# Fitting a nanobody to glucose 1-dehydrogenase

The nanobody covers a surface of loops and helices on glucose 1-dehydrogenase from Sphingomonadales, where hydrophobic side chains lie among polar groups. Every structure and binding outcome here comes from computation, not measurement.

Target: MAGMLSDKVIIVTGAGSGIGEAAARYFADEGACIVAAGRTLASVERVTSDIIAQGGHAIACQADVAVSEDCCAMVARAIEAYGRLNGAFNNAGIDGPLMPAADYPEEAFDQVIATNLKGVWNSMRFQIPAMLEGGGGSIVNNASGLSEVGQFNMVAYCGAKAGVLGLTRGAALDYGARGIRVNALSPGVIETPMMTGQMEAHPELREMLLARHPIGRLGSPKEIARAAAWMLSDGSSFMLGANVALDGGYVAL

Starting binder: QVQLVETGGGLVQPGGSLRLSCTASGFIFESYWMNWVRQAPGKGLEWLSGIFDAFGLISYADSVKGRFTISRDNAKNTLYLQMNSLQPDDTAVYFCARERIGIFGDDDDVENYWGQGTQVTVSS

Backbone model:
């Protein structure tokens, strides 16, 4: 049976752990050819080796989305390996330090903006021409519930993730008629291996995080991966410039 | 470069008190979960207490609850442990430890750092 993403060539950024790793694995299970990109080569090589061992198609790419040349190279690798680019899940991101807005260190602010906001634009600016050459495509930008609501001590993150919605809408309008869809996915808090370890060590953290999710639990990386896969597939063909909340009720409060 | 330097250890009689300090440098101190951990002679590491200002979280191991108080001064990049009602079983090397929390981002670089430790000896 053909998978949802059969024969699609998809770049996943931030693919070495968490949501990005789950996405790369799930997309490959759904028939995609993967470029797994991340700042730590060993981490993305582990993910791609596992995909290949299970009969999938993947290559690893060491890349920092804040660096324009790295974003160019990711697309070049997709074309070199697979001859085309059909989609991207722009997932790379960092939290930054937790500080009140007026005390937020300027260098840290710049780093959050460079990765979480500019990095999404850097990624799209090279992905889009390649998709146009191939007759279209689909881009999913990983935003956050903090694209819609705020969080104490996270002014740079909130600004960047709200800005991702703007990038998404702008790119969607510029290229929708030419067959490229651009949409945002906004997760709540996702139980990654790092988060699980910290919640086991600090039960009060778990209680605080659960209180923010009316559904009564954190999300899983695979739940986000499944939604991103559908948004990359032909099944979401009428979606353009959307922000899809997948957050257990986080922003509904 | 991350540095954590513990001070304030020493010899104290049973029932006595000590205040440990840990001076931090090389990172944005208040953005991290800061912890006290100890290692008694011939034993493994025992987590004692942690504090994370950004979420208002403070926690204690049952073994020290009510006797030890963790606090921090973010302006001085200093973590404190006030230890009261000390007993011989509290004899250990005490370490300050930094722990990063990644809530929303997908950071690949998560590092825990430890200081060199300070000796606390409780004996008559």

Numbering is sequential along each chain, not an antibody scheme. All substitutions fall in the binder's recognition loops, CDR1 to CDR3. Each design is built on and compared with the reference, the best design so far.

## Serine 31 to threonine, aspartate 106 to threonine

Problem: What do threonines bring to CDR1 and CDR3?

Solution: They are expected to hurt greatly. Ser31 originally hydrogen-bonds to the target's Leu98 backbone, and Asp106 to its Ser17 and Gly93. The variant cannot be placed reliably, so its contacts are unknown.

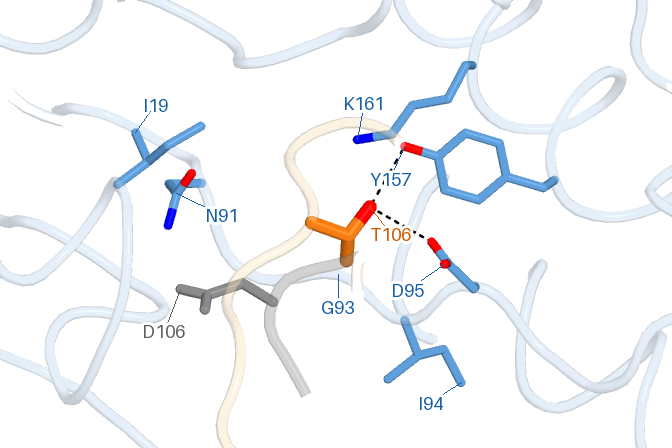
Aspartate 106 (gray) to threonine (orange), near target Gly93, Asp95 and Lys161 (blue). The close-ups each come from a single predicted structure, whose polar contacts are dashed; the text goes by what most predictions agree on, which may be fewer bonds.

## Tryptophan 33 to histidine, aspartate 106 to glutamine

Problem: How does a smaller ring fare alongside a neutral amide?

Solution: A weaker binder is expected. Trp33 normally lies against target His202 and Leu205, hydrogen-bonding to the histidine. No dependable pose emerges to explain the decline.

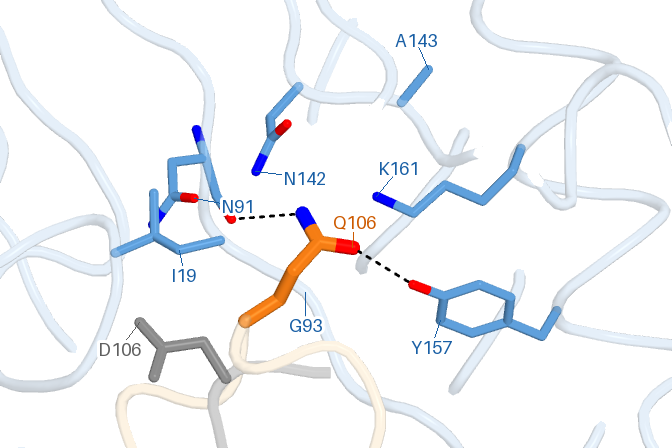
Aspartate 106 to glutamine, near target Gly93, Tyr157 and Lys161.

## Isoleucine 103 to valine, phenylalanine 104 to tyrosine

Problem: Do conservative CDR3 substitutions matter?

Solution: These are expected to hurt. Val103 trades target Val189 for Leu209, and Tyr104 adds hydrogen bonds to target Gln151 and Tyr250. Binder Ile101, however, leaves target Gln198 and Leu205, perhaps outweighing those gains.

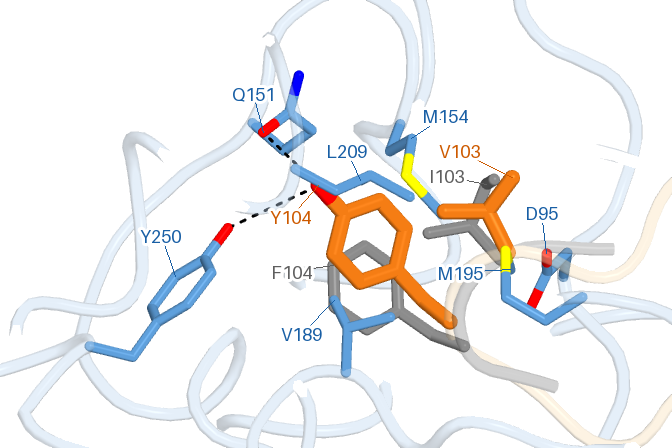
Isoleucine 103 to valine and phenylalanine 104 to tyrosine, near target Gln151, Val189 and Tyr250.

## Serine 31 to tryptophan, aspartate 108 to asparagine, valine 110 to tryptophan

Problem: What follows from two added tryptophans and one less charge?

Solution: Expected binding is much weaker, with no trustworthy pose. Ser31 ordinarily rests on target Pro97 and Leu98, and Val110 on target Met194, while Asp108 only grazes the surface. Crowding is one possible cause.

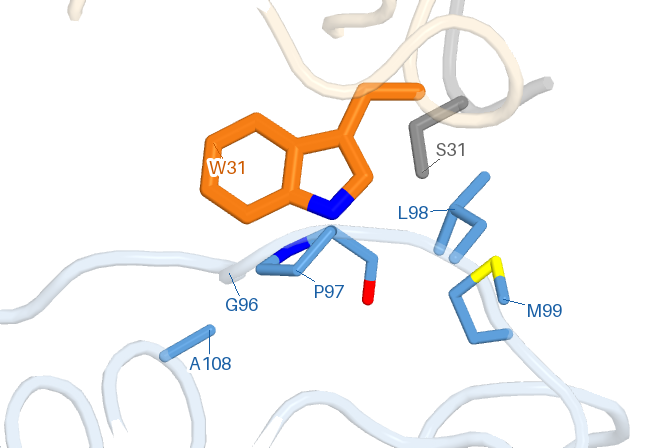
Serine 31 to tryptophan, overlaid on the earlier pose near target Pro97 and Leu98.

## Isoleucine 28 to leucine, tryptophan 33 to tyrosine

Problem: Does CDR1 suit shifted branching and a phenol ring?

Solution: The pair is expected to help greatly, and this design becomes the reference. Leu28 keeps the contacts with target Pro97, Met99 and Pro105. Tyr33 gives up target Leu205 but hydrogen-bonds to Glu204 as well as His202, suggesting that its hydroxyl suits this polar patch.

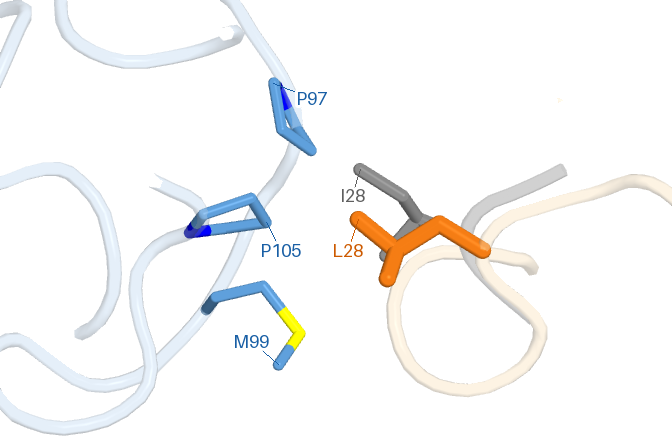
Isoleucine 28 to leucine, near target Pro97, Met99 and Pro105.

## Glutamate 30 to methionine, serine 59 to leucine

Problem: What if CDR1 and CDR2 grow more hydrophobic?

Solution: This is expected to be a far weaker binder, and its placement is uncertain. In the reference, Glu30 touches target Met99, and Ser59 forms a hydrogen bond to target Glu204 that leucine's side chain cannot make.

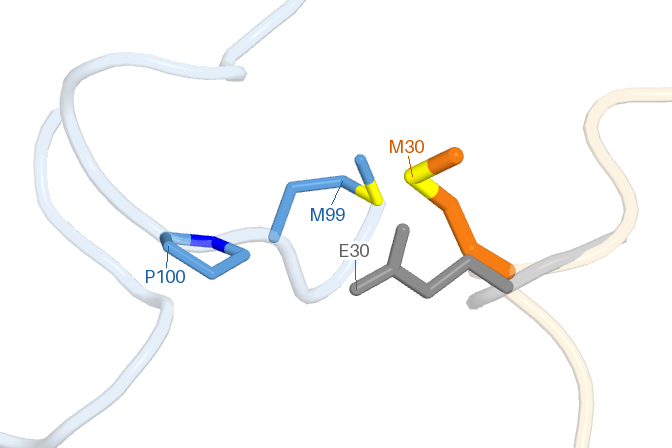
Glutamate 30 to methionine, overlaid on the earlier pose near target Met99 and Pro100.

## Glutamate 30 to methionine, phenylalanine 55 to leucine

Problem: How does that methionine fare with another CDR2 partner?

Solution: A stronger binder is expected, and both substitutions carry forward. Met30 reaches target Pro100 as well as Met99. Leu55 keeps target Leu98 and Met208 but releases Leu205. By inference, the previous setback more likely stems from position 59.

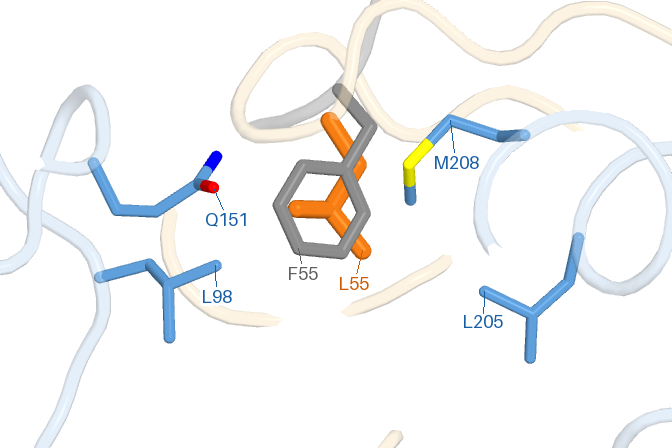
Phenylalanine 55 to leucine, near target Leu98, Leu205 and Met208.

## Arginine 100 to alanine, aspartate 108 to proline

Problem: What happens when CDR3 sheds two opposite charges?

Solution: Removing them is expected to hurt badly. Position 100 makes little contact either way, but Asp108's salt bridge to target Arg39 becomes simple packing. Binder Asp106 also loses its backbone bond to that arginine, so lost polar pairing may be responsible.

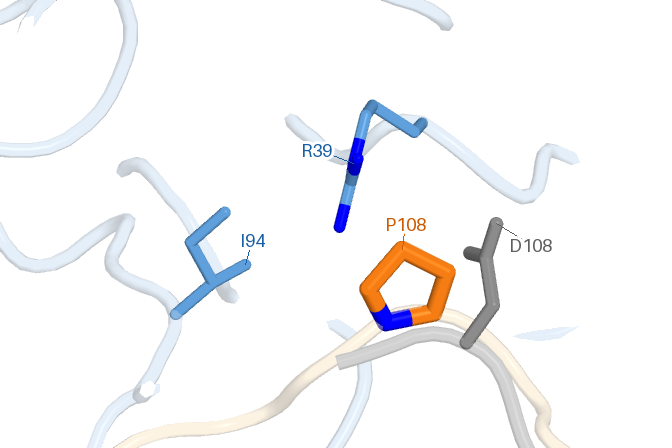
Aspartate 108 to proline, near target Arg39 and Ile94.

## Phenylalanine 52 to glutamate, isoleucine 103 to leucine

Problem: How do an acid in CDR2 and an isomer in CDR3 perform?

Solution: Expect a much weaker binder. Glu52 scarcely reaches target Leu98, where the ring had rested. Leu103 keeps its backbone bond to target Asp95 but leaves Val189 and Met195. Both changes plausibly sacrifice hydrophobic burial.

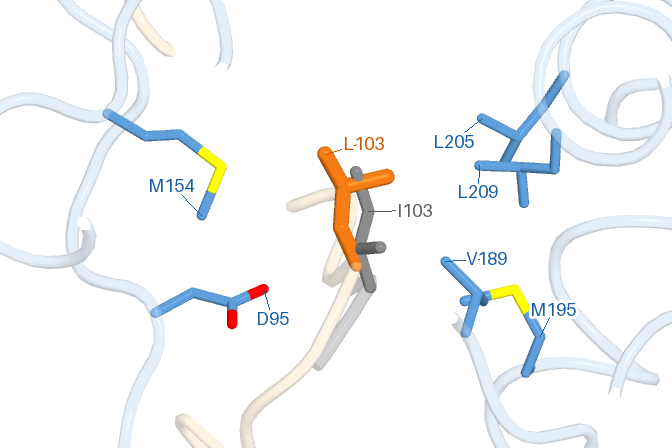
Isoleucine 103 to leucine, near target Asp95, Val189 and Met195.

## Leucine 55 to valine, glutamate 99 to histidine, glycine 102 to asparagine

Problem: What comes of trimming CDR2 while adding bulk to CDR3?

Solution: The combination is expected to hurt severely. Val55 loses target Met208, and His99 lacks the glutamate's hydrogen bond to target His202. Binder Tyr33 also loses its bond to target Glu204. Asn102 gains target Met194, apparently too little compensation.

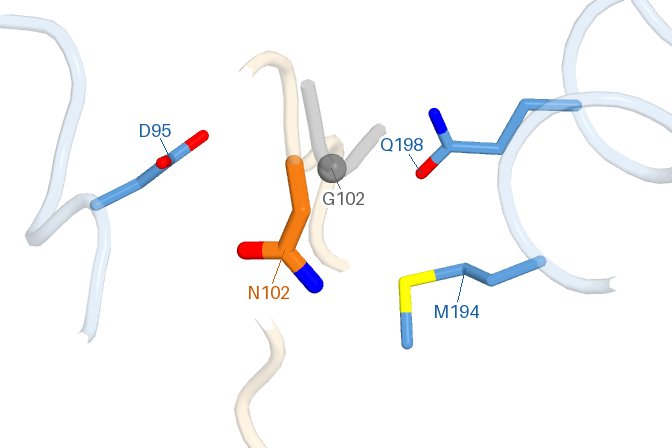
Glycine 102 to asparagine, near target Asp95, Met194 and Gln198.

## Phenylalanine 52 to leucine, glycine 102 to threonine, glycine 105 to threonine

Problem: What if a ring and two glycines become branched residues?

Solution: Together they are expected to help, giving a new reference. Leu52 retains target Leu98, and Thr102 the backbone bond to target Gln198. Where Gly105 offered only a backbone bond to target Asp95, Thr105 adds further hydrogen bonds there and nestles against target Gly93 and Ile94. That fit may drive the gain, though it is not tested alone.

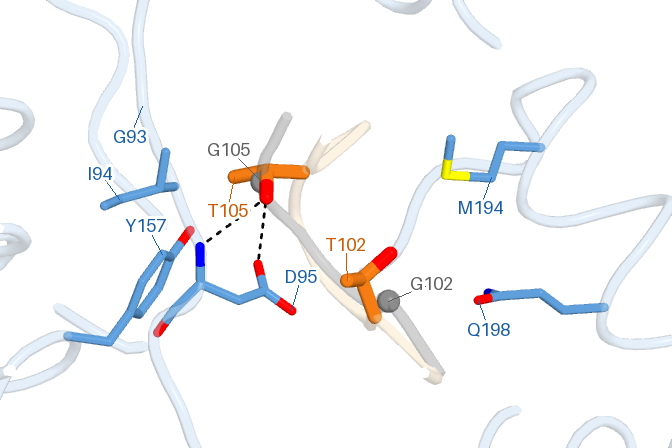
Glycines 102 and 105 to threonine, near target Gly93, Asp95 and Gln198.

## Alanine 54 to valine, leucine 57 to glycine, arginine 100 to lysine

Problem: How does redistributed CDR2 bulk combine with a different positive side chain?

Solution: Far weaker binding is expected. Val54 adds packing against target Asn153, but Gly57 forfeits the leucine's packing on target Glu204, Leu205 and Met208. Lys100 lacks the arginine's bond to the target's Gly96 backbone. These losses probably dominate.

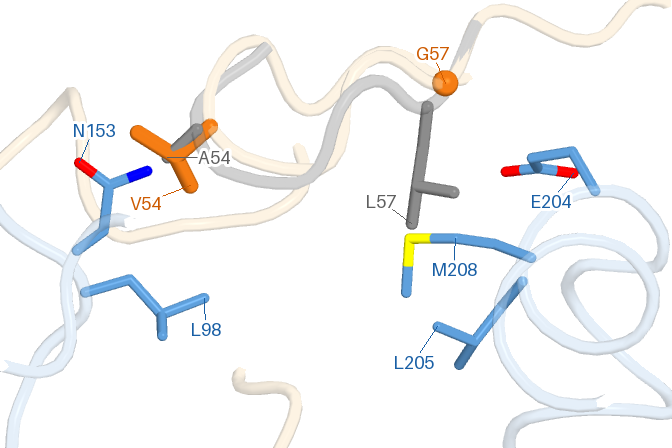
Alanine 54 to valine and leucine 57 to glycine, near target Asn153, Glu204 and Met208.

## Leucine 28 to valine, leucine 55 to tyrosine, leucine 57 to asparagine

Problem: Do smaller or more polar residues serve in place of these leucines?

Solution: They are expected to hurt greatly. Val28 loses target Pro97 and Pro105, and Asn57 loses target Leu205 and Met208. Tyr55 gains hydrogen bonds to the target's Gln151 and Phe152 backbone, which seemingly cannot repay the missing packing.

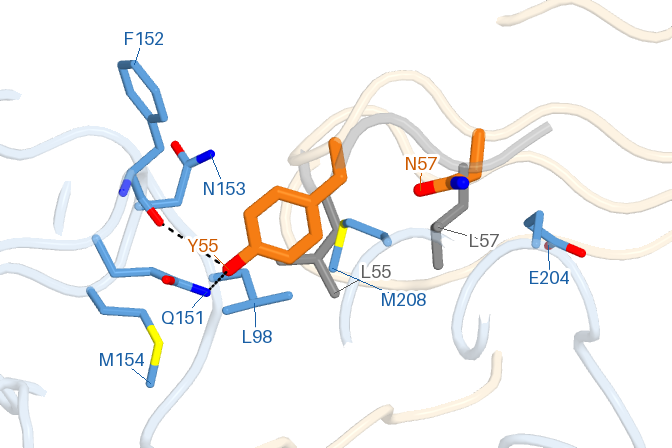
Leucine 55 to tyrosine and leucine 57 to asparagine, near target Gln151, Glu204 and Met208.

## Leucine 28 to proline, arginine 100 to alanine, threonine 102 to arginine

Problem: What if CDR1 takes a proline and CDR3's arginine moves along?

Solution: The result is expected to be a weaker binder. Arg102 adds contact with target Asp95 and Met194. Against that, Ala100 loses the bond to target Gly96 and Pro28 merely brushes target Met99, which may tip the balance.

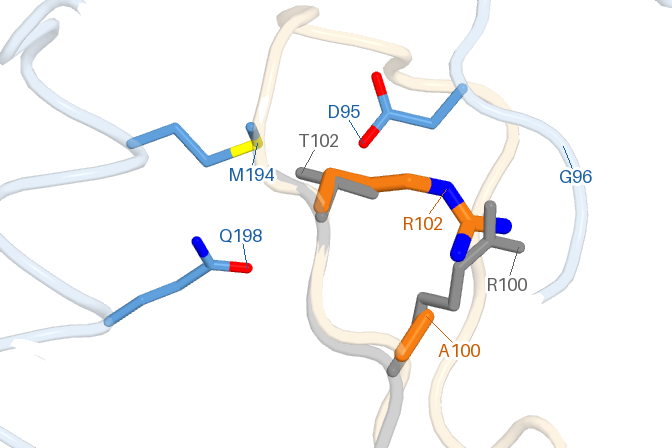
Arginine 100 to alanine and threonine 102 to arginine, near target Asp95, Gly96 and Met194.

## Leucine 52 to tryptophan, isoleucine 58 to valine, isoleucine 103 to leucine

Problem: How do exchanges among hydrophobic residues play out?

Solution: This set is expected to hurt substantially. Trp52 still meets target Leu98, and position 58 is peripheral throughout. Leu103 loses target Val189 and Leu209. Both designs carrying it lose packing there, suggesting that isoleucine's shape matters, though neither isolates it.

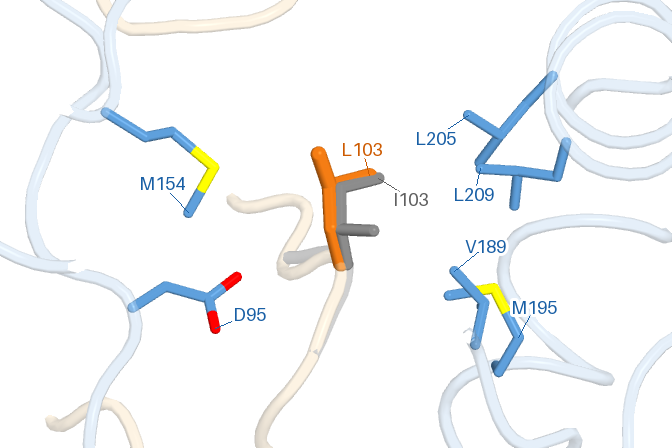
Isoleucine 103 to leucine, near target Asp95, Val189 and Leu209.

## What this target wants

The best design combines isoleucine 28 to leucine, glutamate 30 to methionine, tryptophan 33 to tyrosine, phenylalanines 52 and 55 to leucine, and glycines 102 and 105 to threonine. It has a confidently modelled interface and is expected to be a much stronger binder than the start.

Final binder: QVQLVETGGGLVQPGGSLRLSCTASGFLFMSYYMNWVRQAPGKGLEWLSGILDALGLISYADSVKGRFTISRDNAKNTLYLQMNSLQPDDTAVYFCARERITIFTDDDDVENYWGQGTQVTVSS

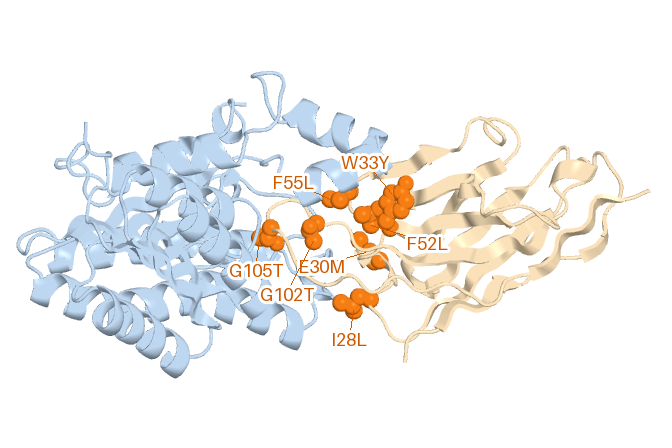
The final complex, with the target pale blue, the binder pale orange and substituted side chains as orange spheres.

The predictions favor aliphatic side chains on the target's hydrophobic patches: binder Leu28 and Met30 around target Met99, and binder Leu52, Leu55 and Leu57 across target Leu98, Leu205 and Met208. Near target His202 and Glu204, they favor the binder's polar Tyr33, Ser59 and Glu99.

In CDR3, they favor hydrophobic Ile103 and Phe104 against target Val189, Thr105 bonding to target Asp95, Arg100 to target Gly96, and Asp106 to target Ser17. Because substitutions come in groups, individual preferences remain inferences. The predictions disfavor shrinking positions 28 and 57, placing leucine at 103, replacing Asp106 or Asp108, and trading packing for extra hydrogen bonds.